The target was a nucleotidyltransferase domain-containing protein from Chitinophagaceae.

Target sequence: MKDQIHHTIKSMVNSFLPNAQVLLFGSRARGESTIDSDYDLLVITRETYAPRVKMNWESKIRKALVNELNLPFDVIIQSEKEVSQKKNLSGHIVYYAMKEAVEI

Starting nanobody, numbered sequentially along the chain: EVQLVESGGGVVQPGGSLRLSCAASGFTFSLSKMYWYRQAAGIERELIASIHYDGTTFYADSVKGRFTISRDNSENTMYLQMNSLRAEDTGLYYCVKKPGLGGFPSPGYGAKHWGQGTLVTVSS

Predicted starting complex, target first:
């Protein structure tokens, strides 16, 4: 059963980054969320972007999602390569996100 | 060490205004997501507003239109402008920092960092 909110998130992210995979992590993925919890999104792209370019896309996507859904969002963009490199680094957010992430 | 120090709370009549401040240190404030939470007696903590590093804001429905969150990265300070205050706004207001996101590695999943709170009392 798919959540209407998840469908909207996926559609909106893909309108900016058409081939990106979208994962939900954090308290909402763990089933520990409250109504006020952030939607923590890991957006996985085929291309690796420079940090400044990632921040620009993250900002655009975050603002669009908040405007459309009136919910708190956080967005992190990582390429497939970056995920592969970082998912085994215990100090990195990708490590924690990939342990609990749910694809939407 | 992360430190978050709230100030600006006090006693105000309904319809009045207050401005809260949160002085932050021990982390890169300009890259952090920050929140205001409040807690009335006998109620769980409630998120009332958040602000991301790029200025993106979120407001709970209970405060939207009356409260404005802002940040000054040059002063490492977050603010909450509270207008048109009501009795139900009474509570302890906390400055809160989201754990390590935004590309700089940290566990990201430790507890949020909380200040000690500043008390707001709205009464006639």
């Amino acid at each position: 059963m798919k959540d209407q909110i998840h469908h909207t998130i996926k559609s909106m992210v893909n309108s900016f980054l058409p081939n990106a995979q979208v994962l939900l992590f954090g308290s909402r993925a763990r089933g520990e969320s409250t109504i006020d919890s952030d939607y923590d999104l890991l957006v996985i792209t085929r291309e690796t972007y420079a940090p400044r370019v990632k921040m620009n896309w993250e900002s655009k996507i975050r603002k669009a999602l908040v405007n459309e859904l009136n919910l708190p969002f956080d967005v992190i963009i990582q390429s497939e390569k970056e995920v592969s490199q970082k998912k085994n680094l215990s100090g990195h957010i990708v490590y924690y996100a990939m342990k609990e992430a749910v694809e939407i | 060490e992360v430190q978050l120090v709230e100030s600006g709370g006090g006693v105000v009549q309904p319809g009045g205004s207050l401005r809260l401040s949160c002085a932050a240190s021990g982390f890169t404030f300009s890259l952090s997501k920050m929140y205001w939470y409040r807690q009335a007696a006998g109620i769980e903590r409630e998120l009332i507003a958040s602000i991301h590093y790029d200025g993106t804001t979120f407001y709970a429905d209970s405060v939207k239109g009356r409260f404005t969150i802002s940040r000054d990265n040059s002063e490492n300070t977050m603010y909450l402008q509270m207008n048109s205050l009501r009795a139900e706004d009474t509570g302890l207001y906390y400055c809160v920092k989201k754990p390590g996101l935004g590309g700089f590695p940290s566990p990201g999943y430790g507890a949020k960092h909380w200040g000690q709170g500043t008390l707001v009392t709205v009464s006639s």

All structures and binding effects described here were predicted computationally, and none was measured by experiment.

Our calculations indicated that Y35E+S106Q+Y109I disfavored complex formation relative to the starting sequence, which remained the parent. Binder Y35 in CDR1 had hydrogen-bonded to target D38, while in CDR3, Y109 had packed against target I93 and Y96 and S106 had grazed the latter. The variant could not be placed reliably, but a glutamate facing target D38 may have been repelled.

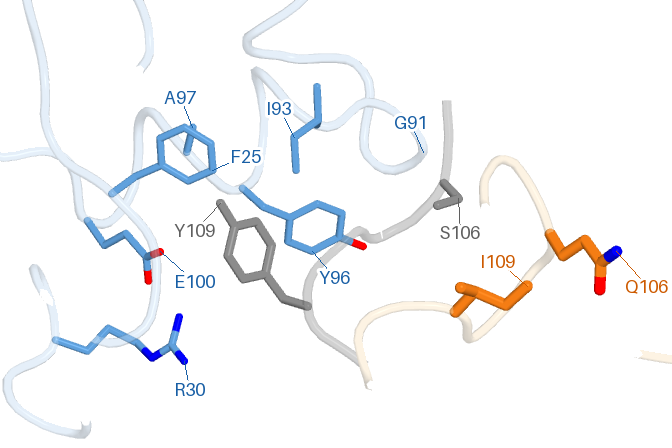
Y109I and S106Q overlaid on the parent pose near target I93 and Y96, with old side chains gray, new ones orange and target residues blue. Here and below, any dashes link polar atoms that lie close in one sampled model; the description keeps to bonds found in a majority of the models.

Variant T56S+P99E was predicted to bind more tightly than the parent sequence and replaced it. In CDR2, T56 had packed against target R62 and K63; serine kept the latter contact and hydrogen-bonded to the arginine. Binder K33 also gained a salt bridge to target D74. CDR3 position 99 made no stable contact before or after, and the two contributions could not be separated.

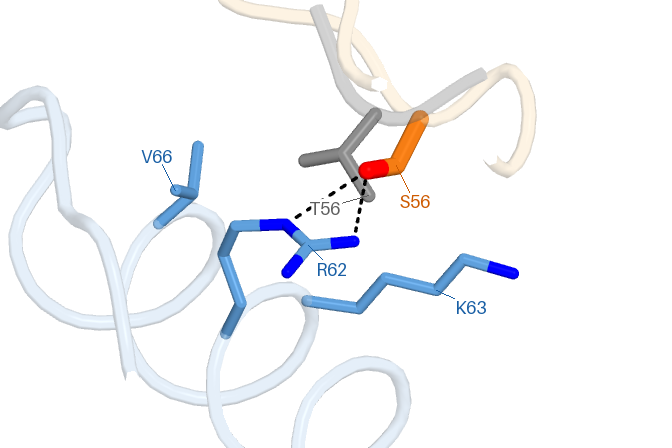
T56S beside target R62, K63 and V66.

Engineering K33Y+H52Y+F58I+K98R into the binder was predicted to make it a much looser partner, and no reliable pose emerged. Binder K33 had formed salt bridges with target D38 and D74, H52 had hydrogen-bonded to target D74, and F58 had covered the target N70–P72 loop. Removing a positive charge and crowding the aspartates with tyrosines plausibly disrupted this region.

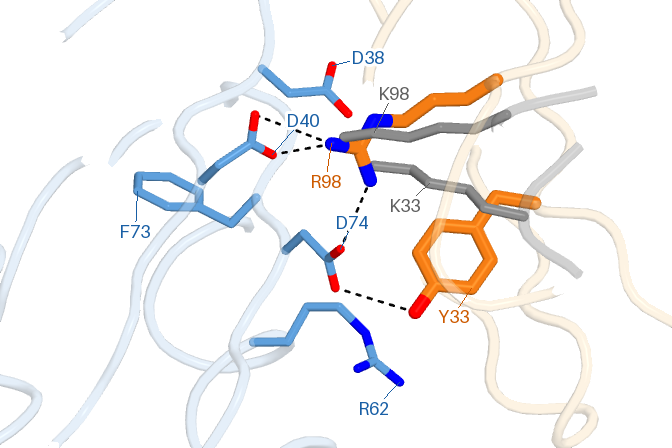
K98R and K33Y with target D38, D40 and D74.

Binding was modelled for Y59Q+G103T+P105F, which weakened it. In CDR3, P105 had rested on target G91 and H92, whereas phenylalanine only brushed target S90 and G91, suggesting that the large ring fitted this loop poorly. Binder T103 lost the glycine's faint contacts, and CDR2 position 59 stayed at the fringe of target N70.

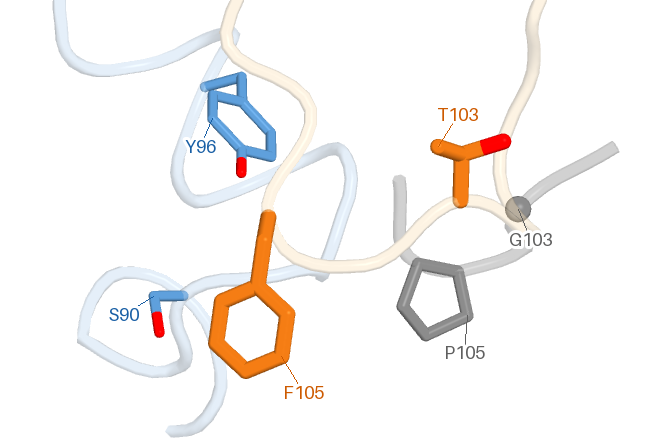
P105F and G103T near target S90 and Y96, with the parent overlaid on the variant pose.

Following Y53S+S56T+K98R+P105S, the target was expected to be bound about as well as by the parent sequence, which was retained. In CDR3, R98 preserved the lysine's salt bridges to target D38, D40 and D74, and S105 formed a backbone hydrogen bond with target G91. Binder T56 traded its hydrogen bond for broader packing, while S53 lost the tyrosine's contact with target M55. Gains and losses may have cancelled.

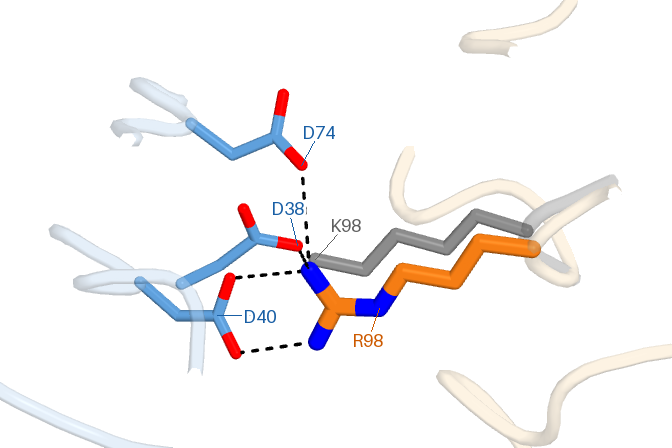
K98R facing target D38, D40 and D74.

In predicted binding, T57W+F58S+Y109W made the binder far inferior to the parent sequence, leaving its pose uncertain. Binder T57 had only skimmed target V66, but F58 had packed along the target N70–P72 loop, a surface that serine was probably too small to cover. Tryptophan at binder position 109 also lacked the tyrosine hydroxyl, the likely source of a hydrogen bond to target D40.

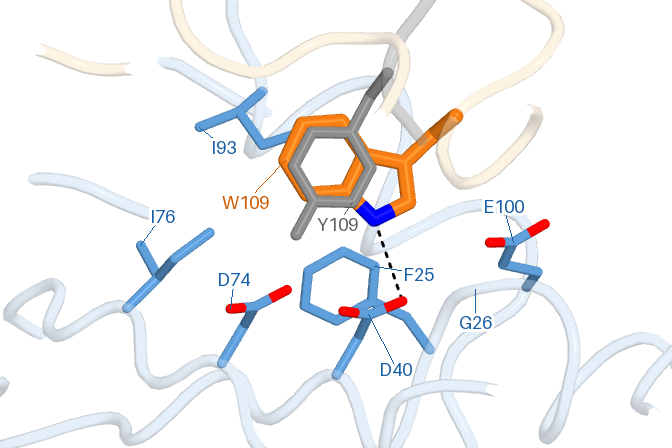
Y109W among target F25, D40, I76 and I93.

Our calculations indicated that S56T+T57I+K98R+G102R strongly favored complex formation, and this variant became the parent sequence. Binder T56 packed against helical target residues R62, K63 and V66, while I57 remained peripheral. Binder R98 kept the aspartate salt bridges and added packing on target D38, and R102 reached target E58 to form a salt bridge where glycine had made no stable contact. Because S56T and K98R had also appeared in a neutral variant, G102R or T57I may have mattered, although neither was isolated.

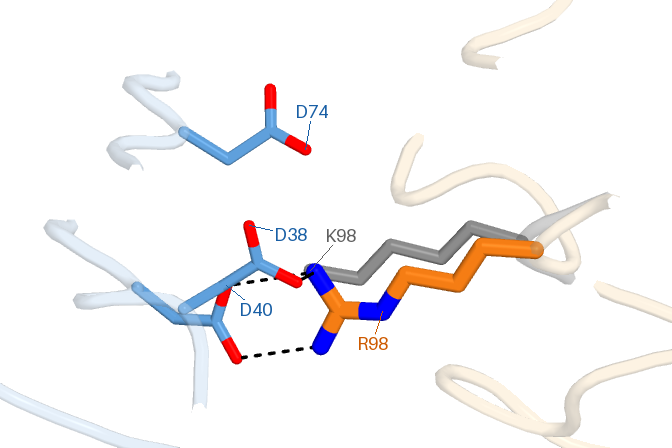
K98R alongside target D38, D40 and D74.

Variant R102G+G103D+P105A was predicted to be on par with the parent sequence and was not carried forward. The salt bridge to target E58 disappeared, but so did the binder arginine's proximity to the like-charged target R62. Binder D103 paired with target K86 and kept its backbone bond to target I93, while A105 added one to target G91, possibly compensating.

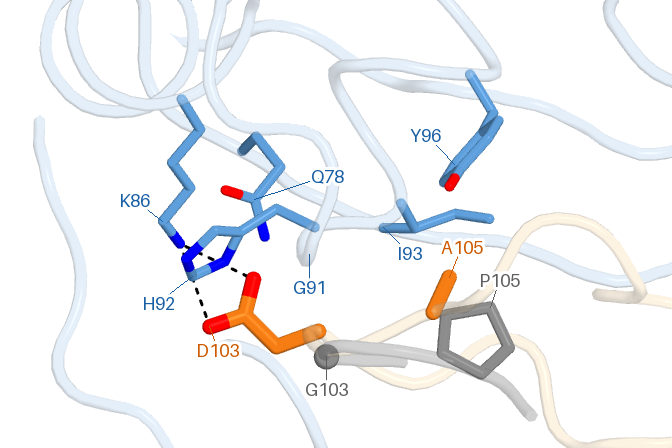
P105A and G103D near target K86, G91, I93 and Y96.

Introducing F58Y+G100A+P105I gave the target a tighter predicted partner, which became the parent sequence. Binder Y58 preserved the aromatic packing on target N70, L71 and P72. Binder I105 packed against target I93 and Y96, as proline had, and added a backbone hydrogen bond with target G91, perhaps through the amide hydrogen that proline lacks. CDR3 position 100 remained without a stable contact.

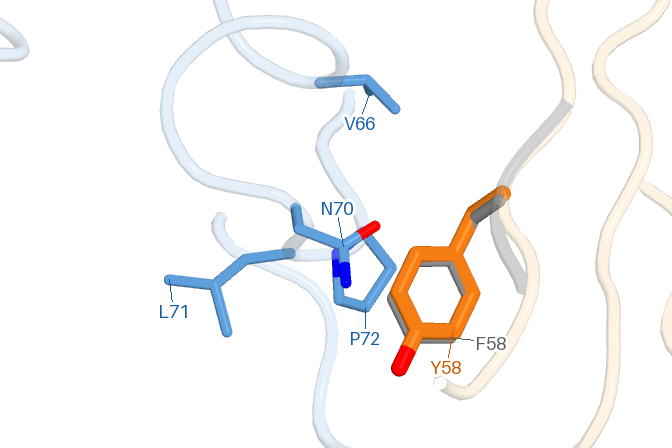
F58Y against target V66, N70, L71 and P72.

Binding was computed for T56S+R102F+I105F, which hurt it substantially. Binder S56 touched only target K63, without the hydrogen bond it had made earlier, and F102 exchanged the salt bridge to target E58 for packing on target I76. Binder F105 lost the backbone bond to target G91 and the packing on target I93 and Y96, again suggesting a poor fit for phenylalanine.

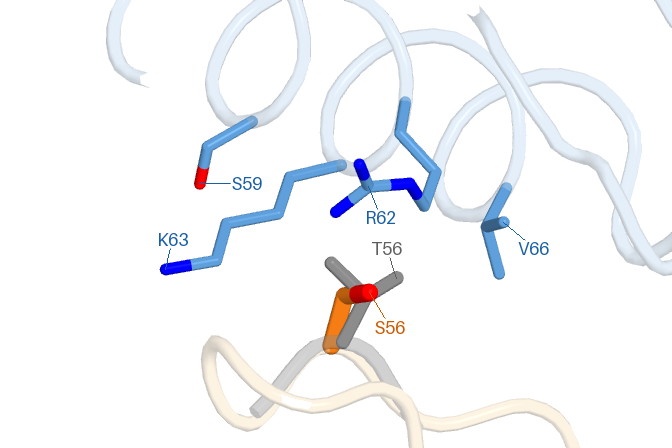
T56S near target S59, R62, K63 and V66.

Following Y35N+Y59N+S106K, the target was expected to be bound far more weakly than by the parent sequence. Binder N35 lost both the hydrogen bond and the packing that tyrosine had made with target D38, probably because it was too short, and binder K33 lost its bond to the target F73 backbone. Binder N59 gained a backbone hydrogen bond to target N70, while position 106 stayed unengaged.

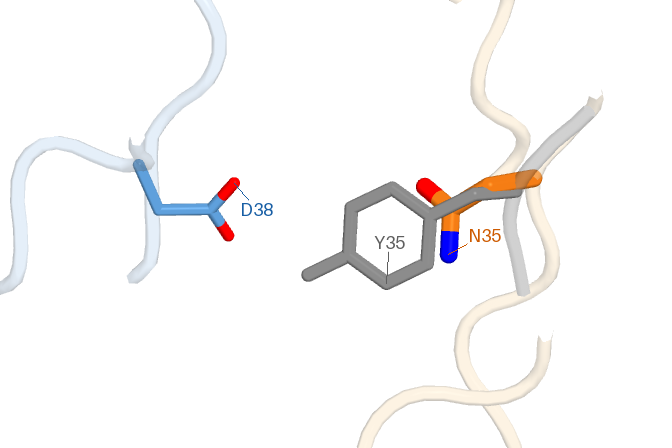
Y35N opposite target D38.

In modelled binding, H52D+Y59E+S106Y left the binder far inferior to the parent sequence. In CDR2, H52 had hydrogen-bonded to both target R62 and D74. Aspartate formed a salt bridge with the former but placed a negative charge beside the latter, a repulsion that may have dominated. Binder E59 added a backbone bond to target N70, and Y106 merely brushed target Y96.

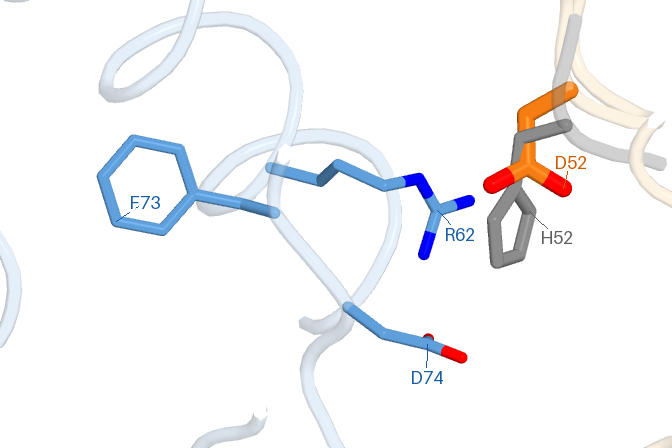
H52D with target R62, F73 and D74.

Our calculations indicated that K33M+H52Y+R98Y strongly disfavored complex formation, and no dependable pose was obtained. Binder K33 and R98 had together supplied the salt bridges to target D38, D40 and D74, with H52 hydrogen-bonding alongside. The neutral replacements presumably left this acidic patch without countercharge.

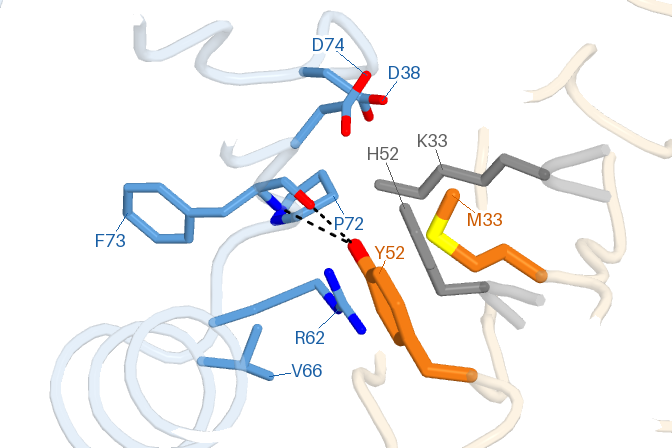
H52Y and K33M near target D38, R62, F73 and D74.

Variant S50F+G103S+P107S was predicted to bind more loosely than the parent sequence. In CDR2, F50 gained packing on target P72, but S107 lost the proline's light touch on target Y96. The backbone bonds from binder positions 103 and 105 to target I93 and G91 also vanished, suggesting that a shift in CDR3 cost more than the new packing supplied.

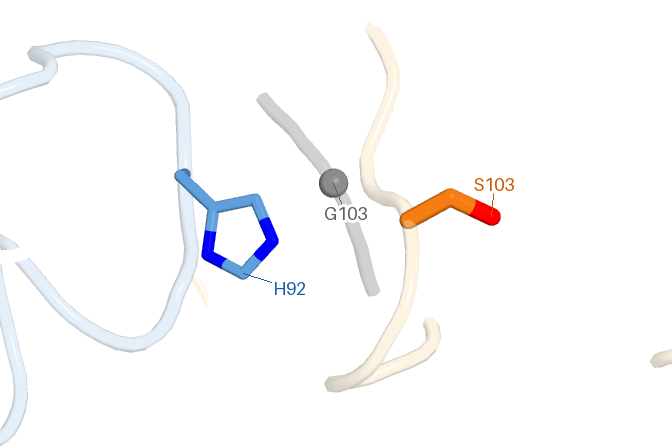
G103S near target H92.

Engineering S50K+Y58R+Y109M into the binder made it a much looser predicted partner. Previously unengaged, binder position 50 now bonded to target D38 and the F73 backbone, while binder K33 lost its own bond to that backbone. Binder R58 lacked the tyrosine's packing on target P72, whereas M109 retained contact with target I93 and Y96. Competition between the lysines and loss of aromatic surface were possible causes, but the contacts did not clearly explain so large a decline.

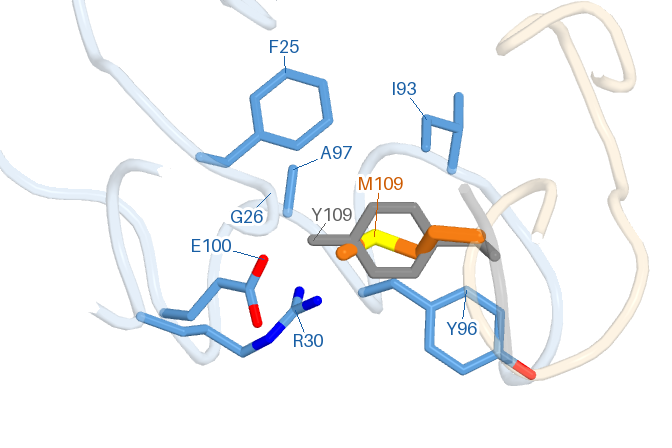
Y109M among target F25, I93, Y96 and E100.

Binding was modelled for H52N+P107G+A111V, which improved it, and the mutations were kept. Binder N52 retained the hydrogen bond to target D74, while binder Y53 took over hydrogen bonding to target R62. Neither G107 nor V111 in CDR3 made a stable contact, and binder R102 lost its salt bridge to target E58, so the contacts offered no clear reason for the gain.

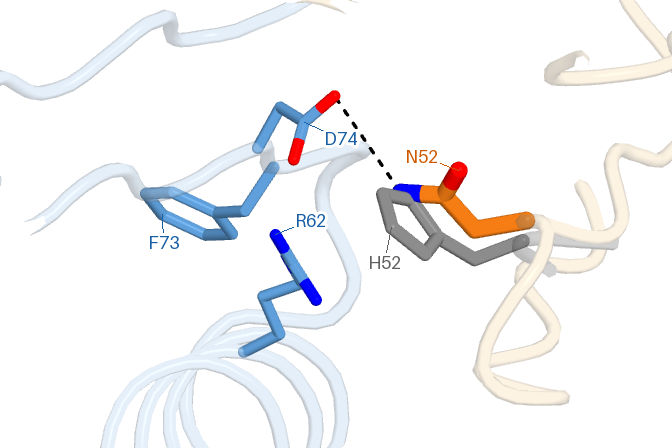
H52N beside target R62, F73 and D74.

The best design overall carried H52N+T57I+F58Y+K98R+P99E+G100A+G102R+P105I+P107G+A111V. Its interface was modelled with confidence, and it was predicted to bind far better than the starting nanobody.

Final sequence: EVQLVESGGGVVQPGGSLRLSCAASGFTFSLSKMYWYRQAAGIERELIASINYDGTIYYADSVKGRFTISRDNSENTMYLQMNSLRAEDTGLYYCVKREALRGFISGGYGVKHWGQGTLVTVSS

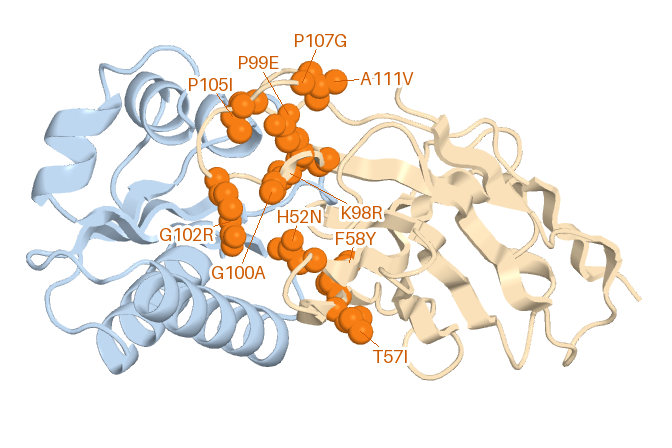
The final complex, with the target pale blue, the binder pale orange and side chains that differ from the start as orange spheres.

Taken together, the predictions favored positive charges at binder positions 33 and 98 against target D38, D40 and D74, supported by binder Y35 and a compact, neutral hydrogen-bonding residue at position 52. In CDR2, they favored phenylalanine or tyrosine at position 58 over the target N70–P72 loop, with binder D54 and a small hydroxyl-bearing residue at position 56 engaging the helix around target R62. In CDR3, they favored backbone bonds from positions 103 and 105 to target I93 and G91, with binder L101, I105 and Y109 covering the hydrophobic surface of target F25, I93 and Y96. The salt bridge from binder position 102 appeared dispensable.

Changes to avoid, according to the predictions, were removing the binder's positive charges at the acidic patch, replacing Y35 or Y109, losing the ring at position 58, and placing aspartate or tyrosine at position 52 or phenylalanine at position 105. Because every variant combined several mutations, these preferences for individual positions remained inferences.